A binder for small ribosomal subunit protein bS6 from Salinispora arenicola faces a mixed chemical problem. The site sets hydrophobic and aromatic side chains among charged ones, across several strands and neighboring loops. Covering the oily parts also takes water away from polar groups, which then need new partners.

Target sequence: MRHYEIMVILDSSLEERTVAPSLDTYLNVIRTAGGSVEKTDVWGRRRLAYEIDKKTEGIYAVIDLQATPAAVAELERQLRLNESVLRTKVIRPEVR

Starting binder, a helical minibinder of 63 residues: DKEKKKLIKKIKKQAKEFKKEFEKNGKKTMIALANSISDDLDDAIFIFDMMKNFIEKLKAAQQ

Predicted structure:
């Protein structure tokens, strides 16, 4: 298992309170593979620095994971199928 | 396209300034994010937005 962080921008039309529960459904991919969700940090609705698909706002969230690379890849793939997910980015924090 | 390349270059320059601030605060996640910027415009925009919003969050917490 490795420490991953996944960063997500969701459609601003969503209610902020529903974001963490909605993400948690997707996070079962991680749990089923034997990983864990360490933190889900919803930053809230923020103005985008540049337009994404003609939208000027999005809901930002950062999720800390302990997971295999394969499980993280599947999680990102599933998130990107959702029309309300505007962007995803998976990173490994620097220094291993 | 030249316009796309100009925007990526601008984003990379601005991200470099944000990276300096993250180094002062020891924010490894945001440093890793800044280092991941590529020549894909959509990816570069996303990374820049994350860094900018994180700095705003940091400033709010310091107040």
């Amino acid at each position: 298992m490795r420490h991953y962080e996944i960063m997500v921008i969701l459609d601003s039309s969503l209610e902020e309170r529903t974001v963490a529960p909605s993400l948690d459904t997707y996070l079962n991919v991680i749990r089923t593979a034997g990983g864990s969700v360490e933190k889900t940090d919803v930053w809230g609705r923020r103005r985008l620095a540049y337009e994404i698909d003609k939208k000027t706002e999005g809901i930002y969230a950062v999720i800390d994971l302990q997971a295999t690379p394969a499980a993280v890849a599947e999680l990102e793939r599933q998130l990107r199928l959702n029309e309300s997910v505007l962007r995803t980015k998976v990173i490994r924090p620097e220094v291993r | 396209d030249k316009e796309k390349k100009k925007l990526i270059k601008k984003i990379k320059k601005q991200a470099k300034e944000f990276k300096k601030e993250f180094e002062k605060n020891g924010k490894k996640t945001m440093i890793a994010l800044a280092n991941s910027i590529s020549d894909d415009l959509d990816d570069a925009i996303f990374i820049f937005d994350m860094m900018k919003n994180f700095i705003e969050k940091l400033k709010a917490a310091q107040q």

All structures and binding effects here are inferred by computation, not observed in experiments. Every edit is in the binder, and each variant is built from and compared with the reference, the best design so far.

## Variant 1

Q: Binder K57, in helix 3, forms a salt bridge with target D41 and rests on target W43. Would K to E at position 57 disrupt binding?

A: No, predicted binding looks undisturbed, and the reference stays. E57 cannot be placed with confidence, so its contacts are unknown, but the original salt bridge seems dispensable.

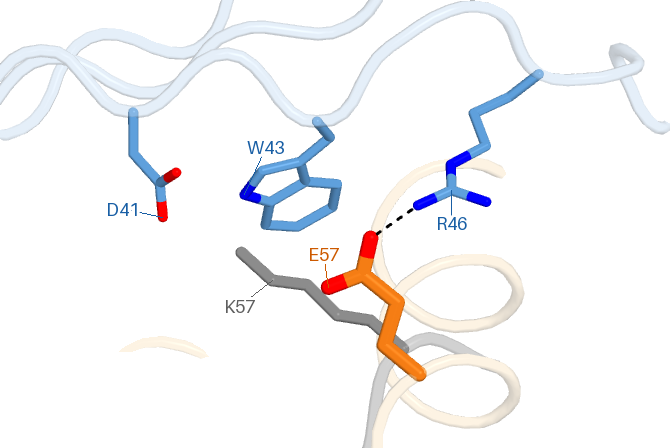
K to E at position 57 near target D41, W43 and R46, with the old side chain gray, the new one orange and target residues blue. Only one of the repeated predictions is pictured each time, with dashes for its possible hydrogen bonds; the text goes by what most predictions agree on, which may be fewer bonds.

## Variant 2

Q: Binder D49, in helix 3, touches target L48, A49 and Y60 and hydrogen-bonds to the A49 backbone. Is D to N at position 49 bad news for binding?

A: No, the prediction is good news, and this becomes the reference. N49 hydrogen-bonds to the backbone of both target A49 and Y50. A neutral amide can donate as well as accept hydrogen bonds and costs less to bury than a carboxylate, which probably suits this loop.

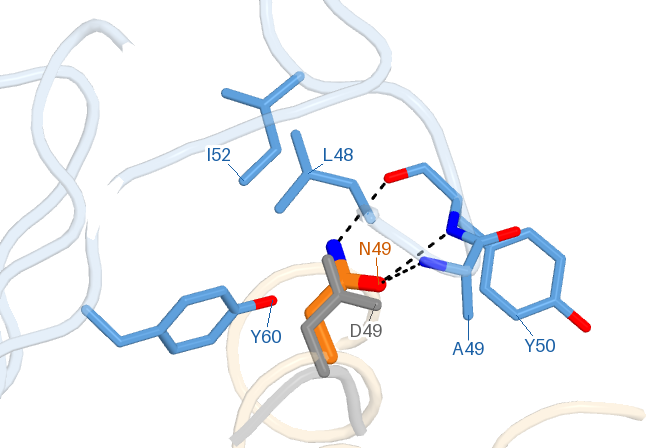
D to N at position 49, with target L48, A49, Y50 and Y60.

## Variant 3

Q: Binder T29 hydrogen-bonds to target E5, binder D42 pairs with target R87, and binder N53 contacts target W43, R46, R47 and Y60. How do T to S at position 29, D to E at position 42 and N to A at position 53 look for binding?

A: Very promising: predicted binding improves greatly, and all three edits carry forward. S29 and E42 keep their partners, while A53 gives up hydrogen bonds but still sits against target W43 and Y60. A methyl group may suit those rings, though no edit can be credited separately.

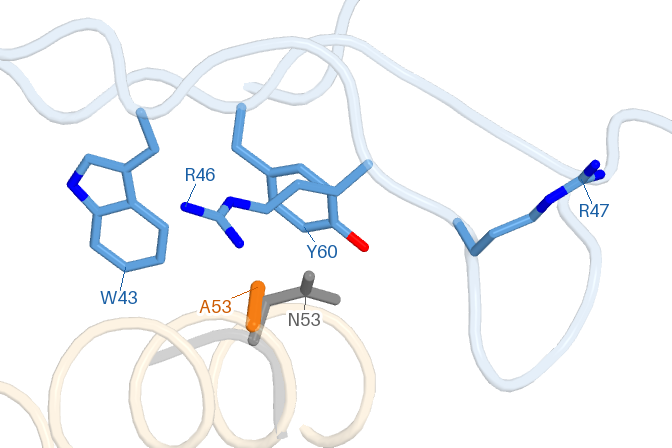
N to A at position 53, with target W43, R46, R47 and Y60.

## Variant 4

Q: Binder L33, in helix 2, touches target M7 and K89, and binder I45 touches target Y50. True or false: L to W at position 33 with I to R at position 45 would favor binding.

A: False; the pair is predicted to disfavor it strongly and is dropped. W33 reaches target E5, M7, W43, V62 and I91, and R45 stays on target Y50, but binder L7 and Q14 lose that tyrosine. The bulky indole may shift the whole binder, although arginine could share the blame.

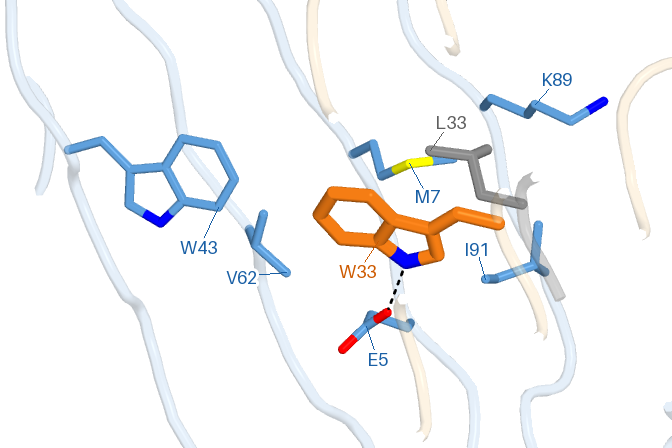
L to W at position 33, with target E5, M7, W43, V62, K89 and I91.

## Variant 5

Q: Binder S36 grazes target K89, while binder F46 nestles among target M7, I9, R87, T88 and K89. Would S to Y at position 36 with F to W at position 46 make the design bind any differently?

A: Yes, far more weakly in the prediction, so the reference holds. Y36 meets target I91 and W46 keeps the same neighbors, but binder L33 and I47 lose target K89, and binder M50 loses target I9. The added bulk may pry the surrounding packing apart.

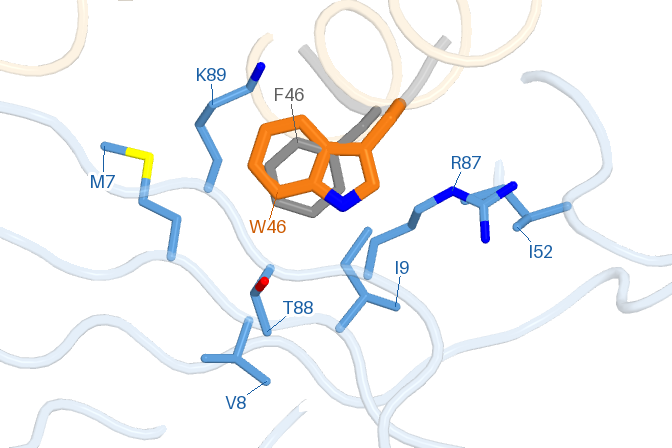
F to W at position 46, with target M7, I9, R87, T88 and K89.

## Variant 6

Q: Binder K57 now lies against target W43 and R46. Compared with the reference, does K to M at position 57 improve binding?

A: No, computed binding is on a par, and K57 stays. M57 touches the same residues, suggesting that the positive charge adds little here.

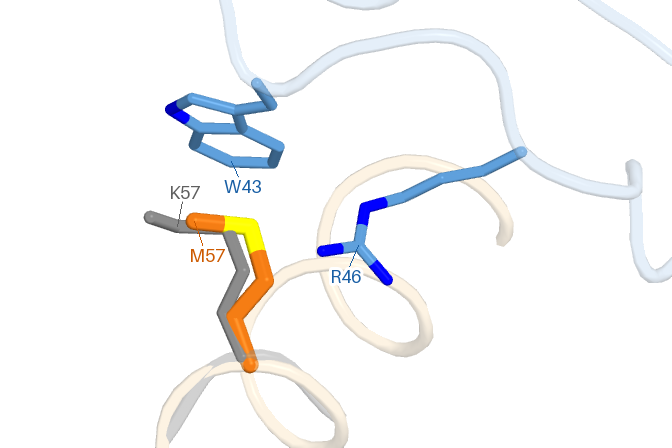
K to M at position 57, with target W43 and R46.

## Variant 7

Q: Binder F54, in helix 3, leans on target W43. Would F to K at position 54 disrupt binding?

A: Yes, predicted binding is badly disrupted, and F54 is retained. K54 still reaches target W43, but a flexible, charged chain is probably a poor substitute for a flat hydrophobic ring against the indole.

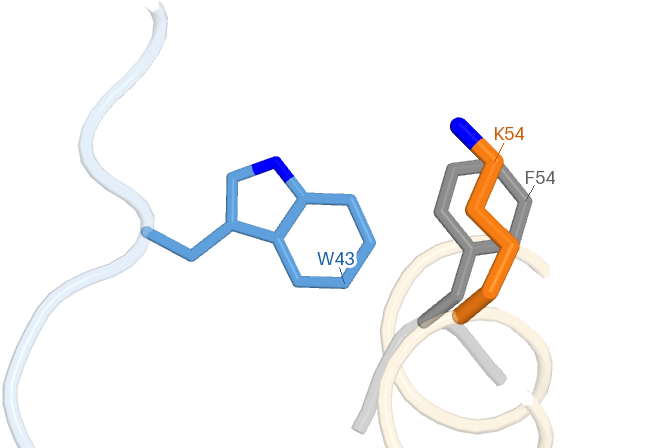
F to K at position 54, with target W43.

## Variant 8

Q: Binder K5 has no lasting target contact, binder Q14 hydrogen-bonds to target Y50, and binder F54 meets target W43. Are K to R at position 5, Q to E at position 14 and F to R at position 54 bad news for binding?

A: Yes, very bad news in the prediction, and none is kept. R5 stays clear of the target, E14 retains the hydrogen bond, and R54 touches target W43. Position 54 is the likeliest cause, since lysine there does comparable harm alone.

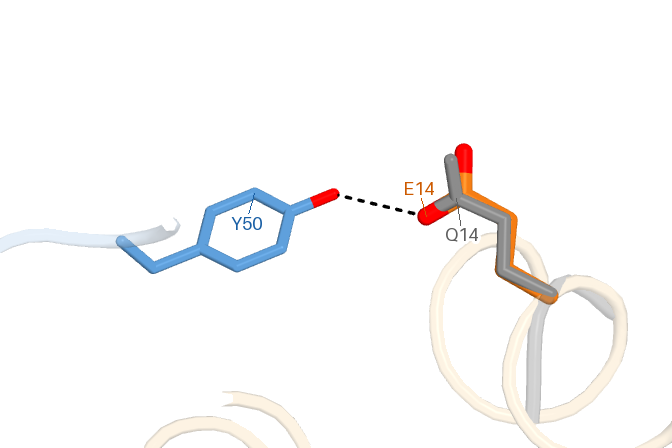
Q to E at position 14, with target Y50.

## Variant 9

Q: Binder S29, in helix 2, hydrogen-bonds to target E5. How does S to A at position 29 look for binding?

A: Poor; modelled binding deteriorates, so serine stays. A29 touches target P93 but has no hydroxyl to offer target E5, and the missing hydrogen bond probably explains the loss.

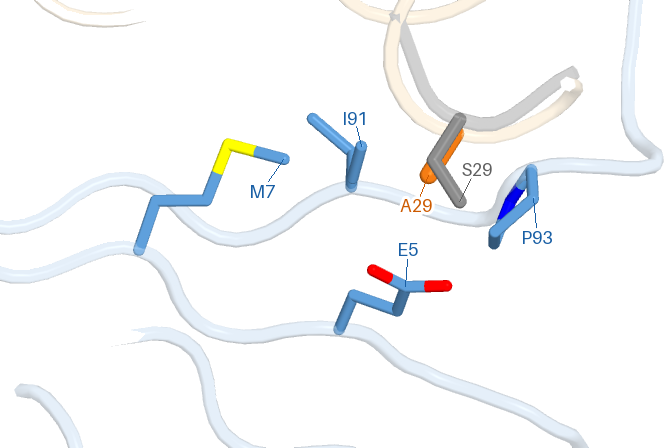
S to A at position 29, with target E5, M7, I91 and P93.

## Variant 10

Q: Binder S29 bonds to target E5, binder L33 touches target M7 and K89, and binder F48 covers target A49 and Y50. True or false: S to R at position 29, L to I at position 33 and F to Y at position 48 would together favor binding.

A: False; they are predicted to disfavor it greatly and are discarded. R29 forms salt bridges with target E5 and D64 but approaches the like-charged target K39. I33 loses target K89, while Y48 keeps both neighbors. Repulsion and looser packing may outweigh the new bridges.

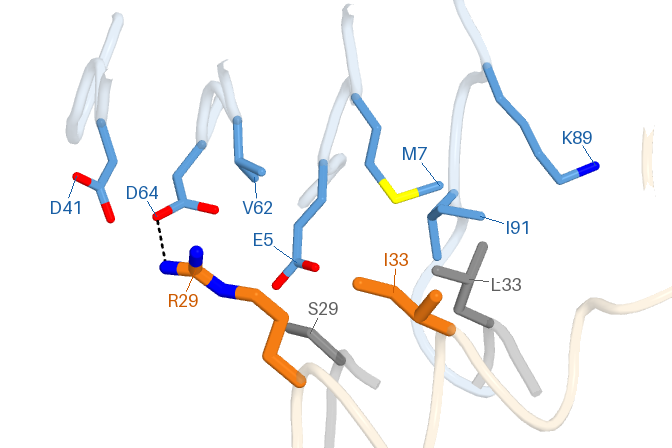
S to R at position 29 and L to I at position 33, with target E5, M7, V62, D64 and K89.

## Variant 11

Q: Binder F48, in helix 3, lies on target A49 and Y50. Would F to H at position 48 leave the design binding any differently?

A: Yes, slightly more strongly by computation, making this the reference. H48 touches only target Y50. A smaller, more polar ring may suit this loop, but the contacts do not explain the gain.

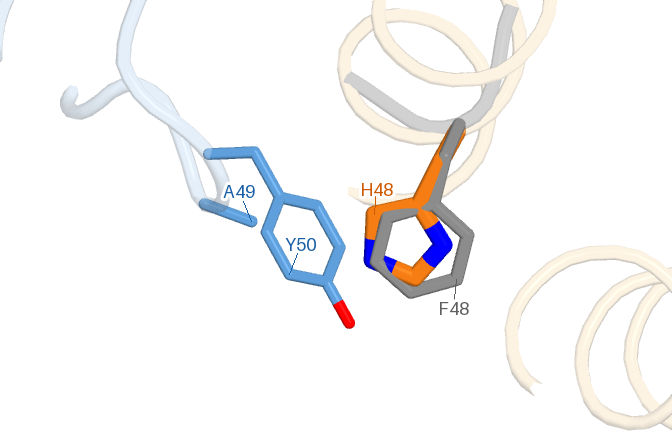
F to H at position 48, with target A49 and Y50.

## Variant 12

Q: Binder A32 skims target I91, R92 and P93, and binder F46 contacts target M7, I9, R87 and K89. Does A to V at position 32 with F to I at position 46 improve on the reference?

A: No, predicted binding declines, and neither edit stays. V32 settles against target I91 and P93, but I46 retains only target R87. Isoleucine probably lacks the reach to cover target M7 and I9.

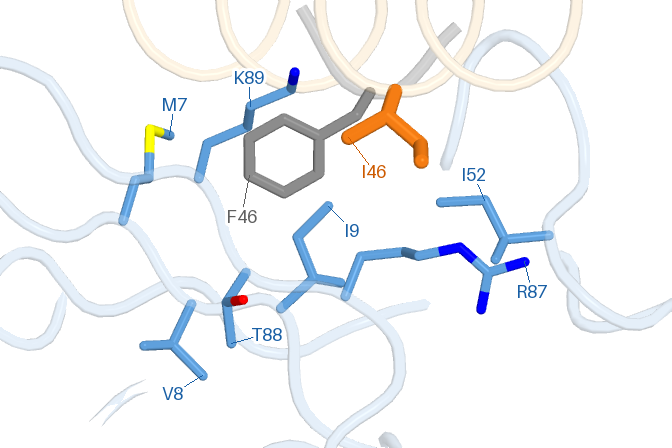
F to I at position 46, with target M7, I9, R87 and K89.

## Variant 13

Q: Binder K28 brushes target E94, while binder N49 touches target L48 and Y60 and bonds to the backbone of target A49 and Y50. Would K to T at position 28 with N to F at position 49 disrupt binding?

A: Yes, modelled binding is severely disrupted, and the reference stands. T28 finds no steady partner. F49 lies against target L48, K54, K55 and T56, and binder L7 and I11 leave target Y50. Phenylalanine cannot replace the amide's hydrogen bonds, which likely hold the loop against the binder.

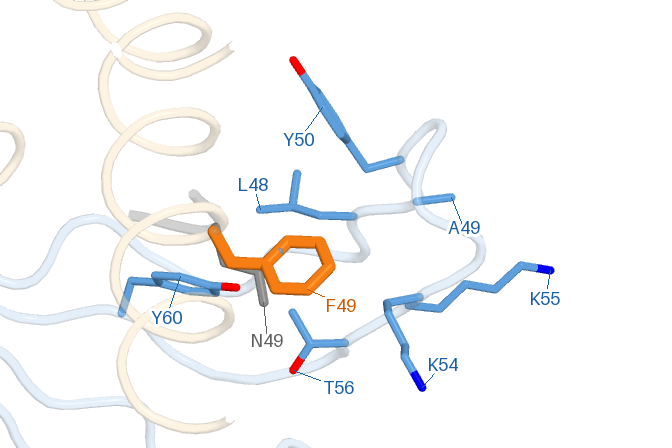
N to F at position 49, with target L48, A49, Y50, K54, K55, T56 and Y60.

## Variant 14

Q: Binder K28 grazes target E94, binder S29 bonds to target E5, and binder D43 forms a salt bridge with target K89. Are K to L at position 28, S to R at position 29 and D to N at position 43 bad news for binding?

A: Yes, the predicted loss is large, and all are dropped. L28 has no stable contact, R29 pairs with target E5 and D64, and N43 scarcely reaches target K89. The lost bridge, the bulk of arginine or both may be responsible.

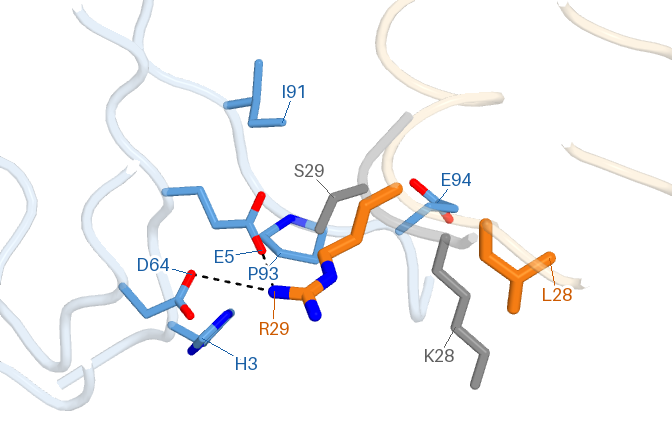
S to R at position 29 and K to L at position 28, with target E5, D64, P93 and E94.

## Variant 15

Q: Binder N35, in helix 2, and binder I37, in the following loop, make no sustained target contact. How do N to D at position 35 and I to L at position 37 look for binding?

A: Promising: predicted binding improves, and both edits enter the reference. Neither new residue engages the target steadily, so contacts do not explain the gain. An effect on the binder's own shape is possible.

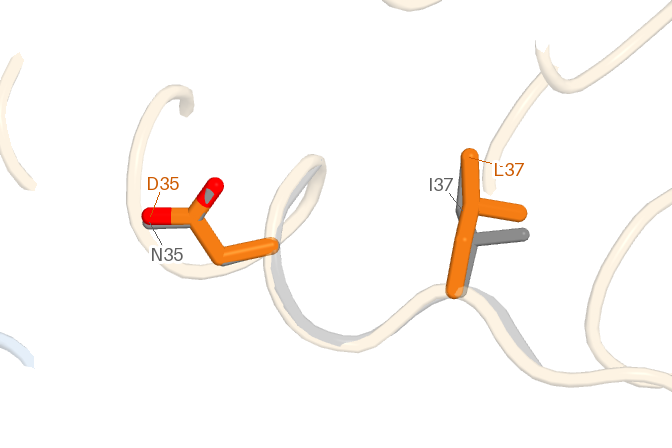
N to D at position 35 and I to L at position 37, with no target residue near enough to draw.

## Variant 16

Q: Binder K5 has no steady partner, binder H48 touches target Y50, and binder K57 touches target W43 and R46. True or false: K to R at position 5, H to A at position 48 and K to M at position 57 would favor binding.

A: False; binding is expected to be essentially unaffected, and the reference stays. R5 remains off the interface, while A48 and M57 keep the old partners. A ring at position 48 appears optional, at least in this combination.

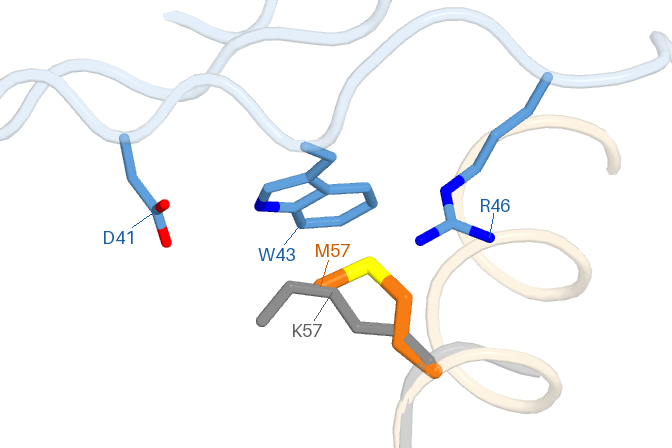
K to M at position 57, with target D41, W43 and R46.

## Variant 17

Q: Binder D43, H48 and F54 meet target K89, Y50 and W43, respectively. Would D to E at position 43, H to W at position 48 and F to I at position 54 make the design bind any differently?

A: Yes, much more weakly by prediction, and none carries forward. Each new residue keeps its partner, but binder I11, M30 and L33 lose target Y50, M7 and K89, respectively. Removing the ring at position 54 is a plausible cause, though the other edits may contribute.

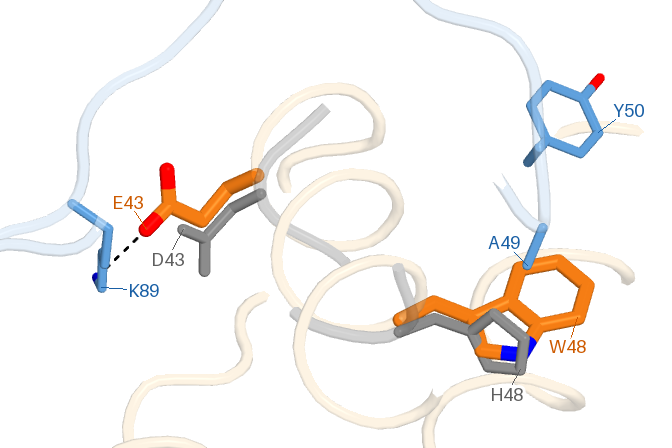
D to E at position 43 and H to W at position 48, with target A49, Y50 and K89.

## What this target wants

The best design overall is variant 15, predicted to bind far better than the start, with a confidently modelled interface. It carries S29, D35, L37, E42, H48, N49 and A53.

Final sequence: DKEKKKLIKKIKKQAKEFKKEFEKNGKKSMIALADSLSDDLEDAIFIHNMMKAFIEKLKAAQQ

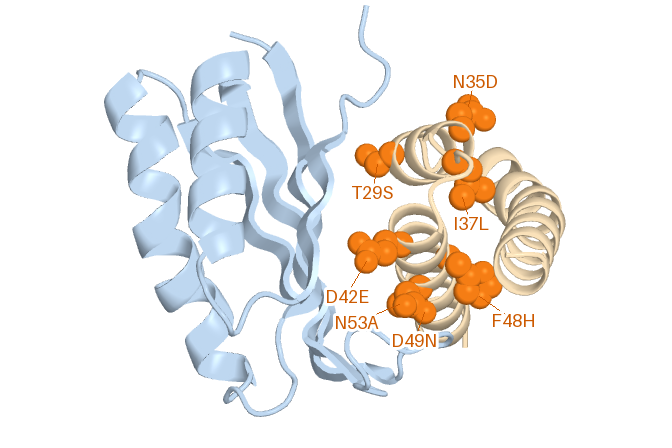
The final complex, with the target pale blue, the binder pale orange and side chains that differ from the start as orange spheres.

The predictions favor a closely fitted hydrophobic center. Binder F46 and M50 cover target M7 and I9, with binder M30 and L33 alongside, and a small A53 and an aromatic F54 meet target W43. Binder L7, I11, I45 and H48 surround target Y50.

Around that center, they favor specific polar partners: a neutral amide at binder position 49 for the target's loop backbone, a small hydroxyl at 29 for target E5, and acids at 42 and 43 facing target R87 and K89. Binder position 57 is tolerant, and edits away from the interface can help too.

They argue most directly against lysine at binder position 54 and against losing the hydroxyl at 29. Combined edits also suggest avoiding other nonaromatic residues at 54, arginine at 29, tryptophan at 33, phenylalanine at 49, and either a larger or a smaller side chain at 46. Added contacts bring no predicted benefit in the variants where bulkier residues displace the established packing.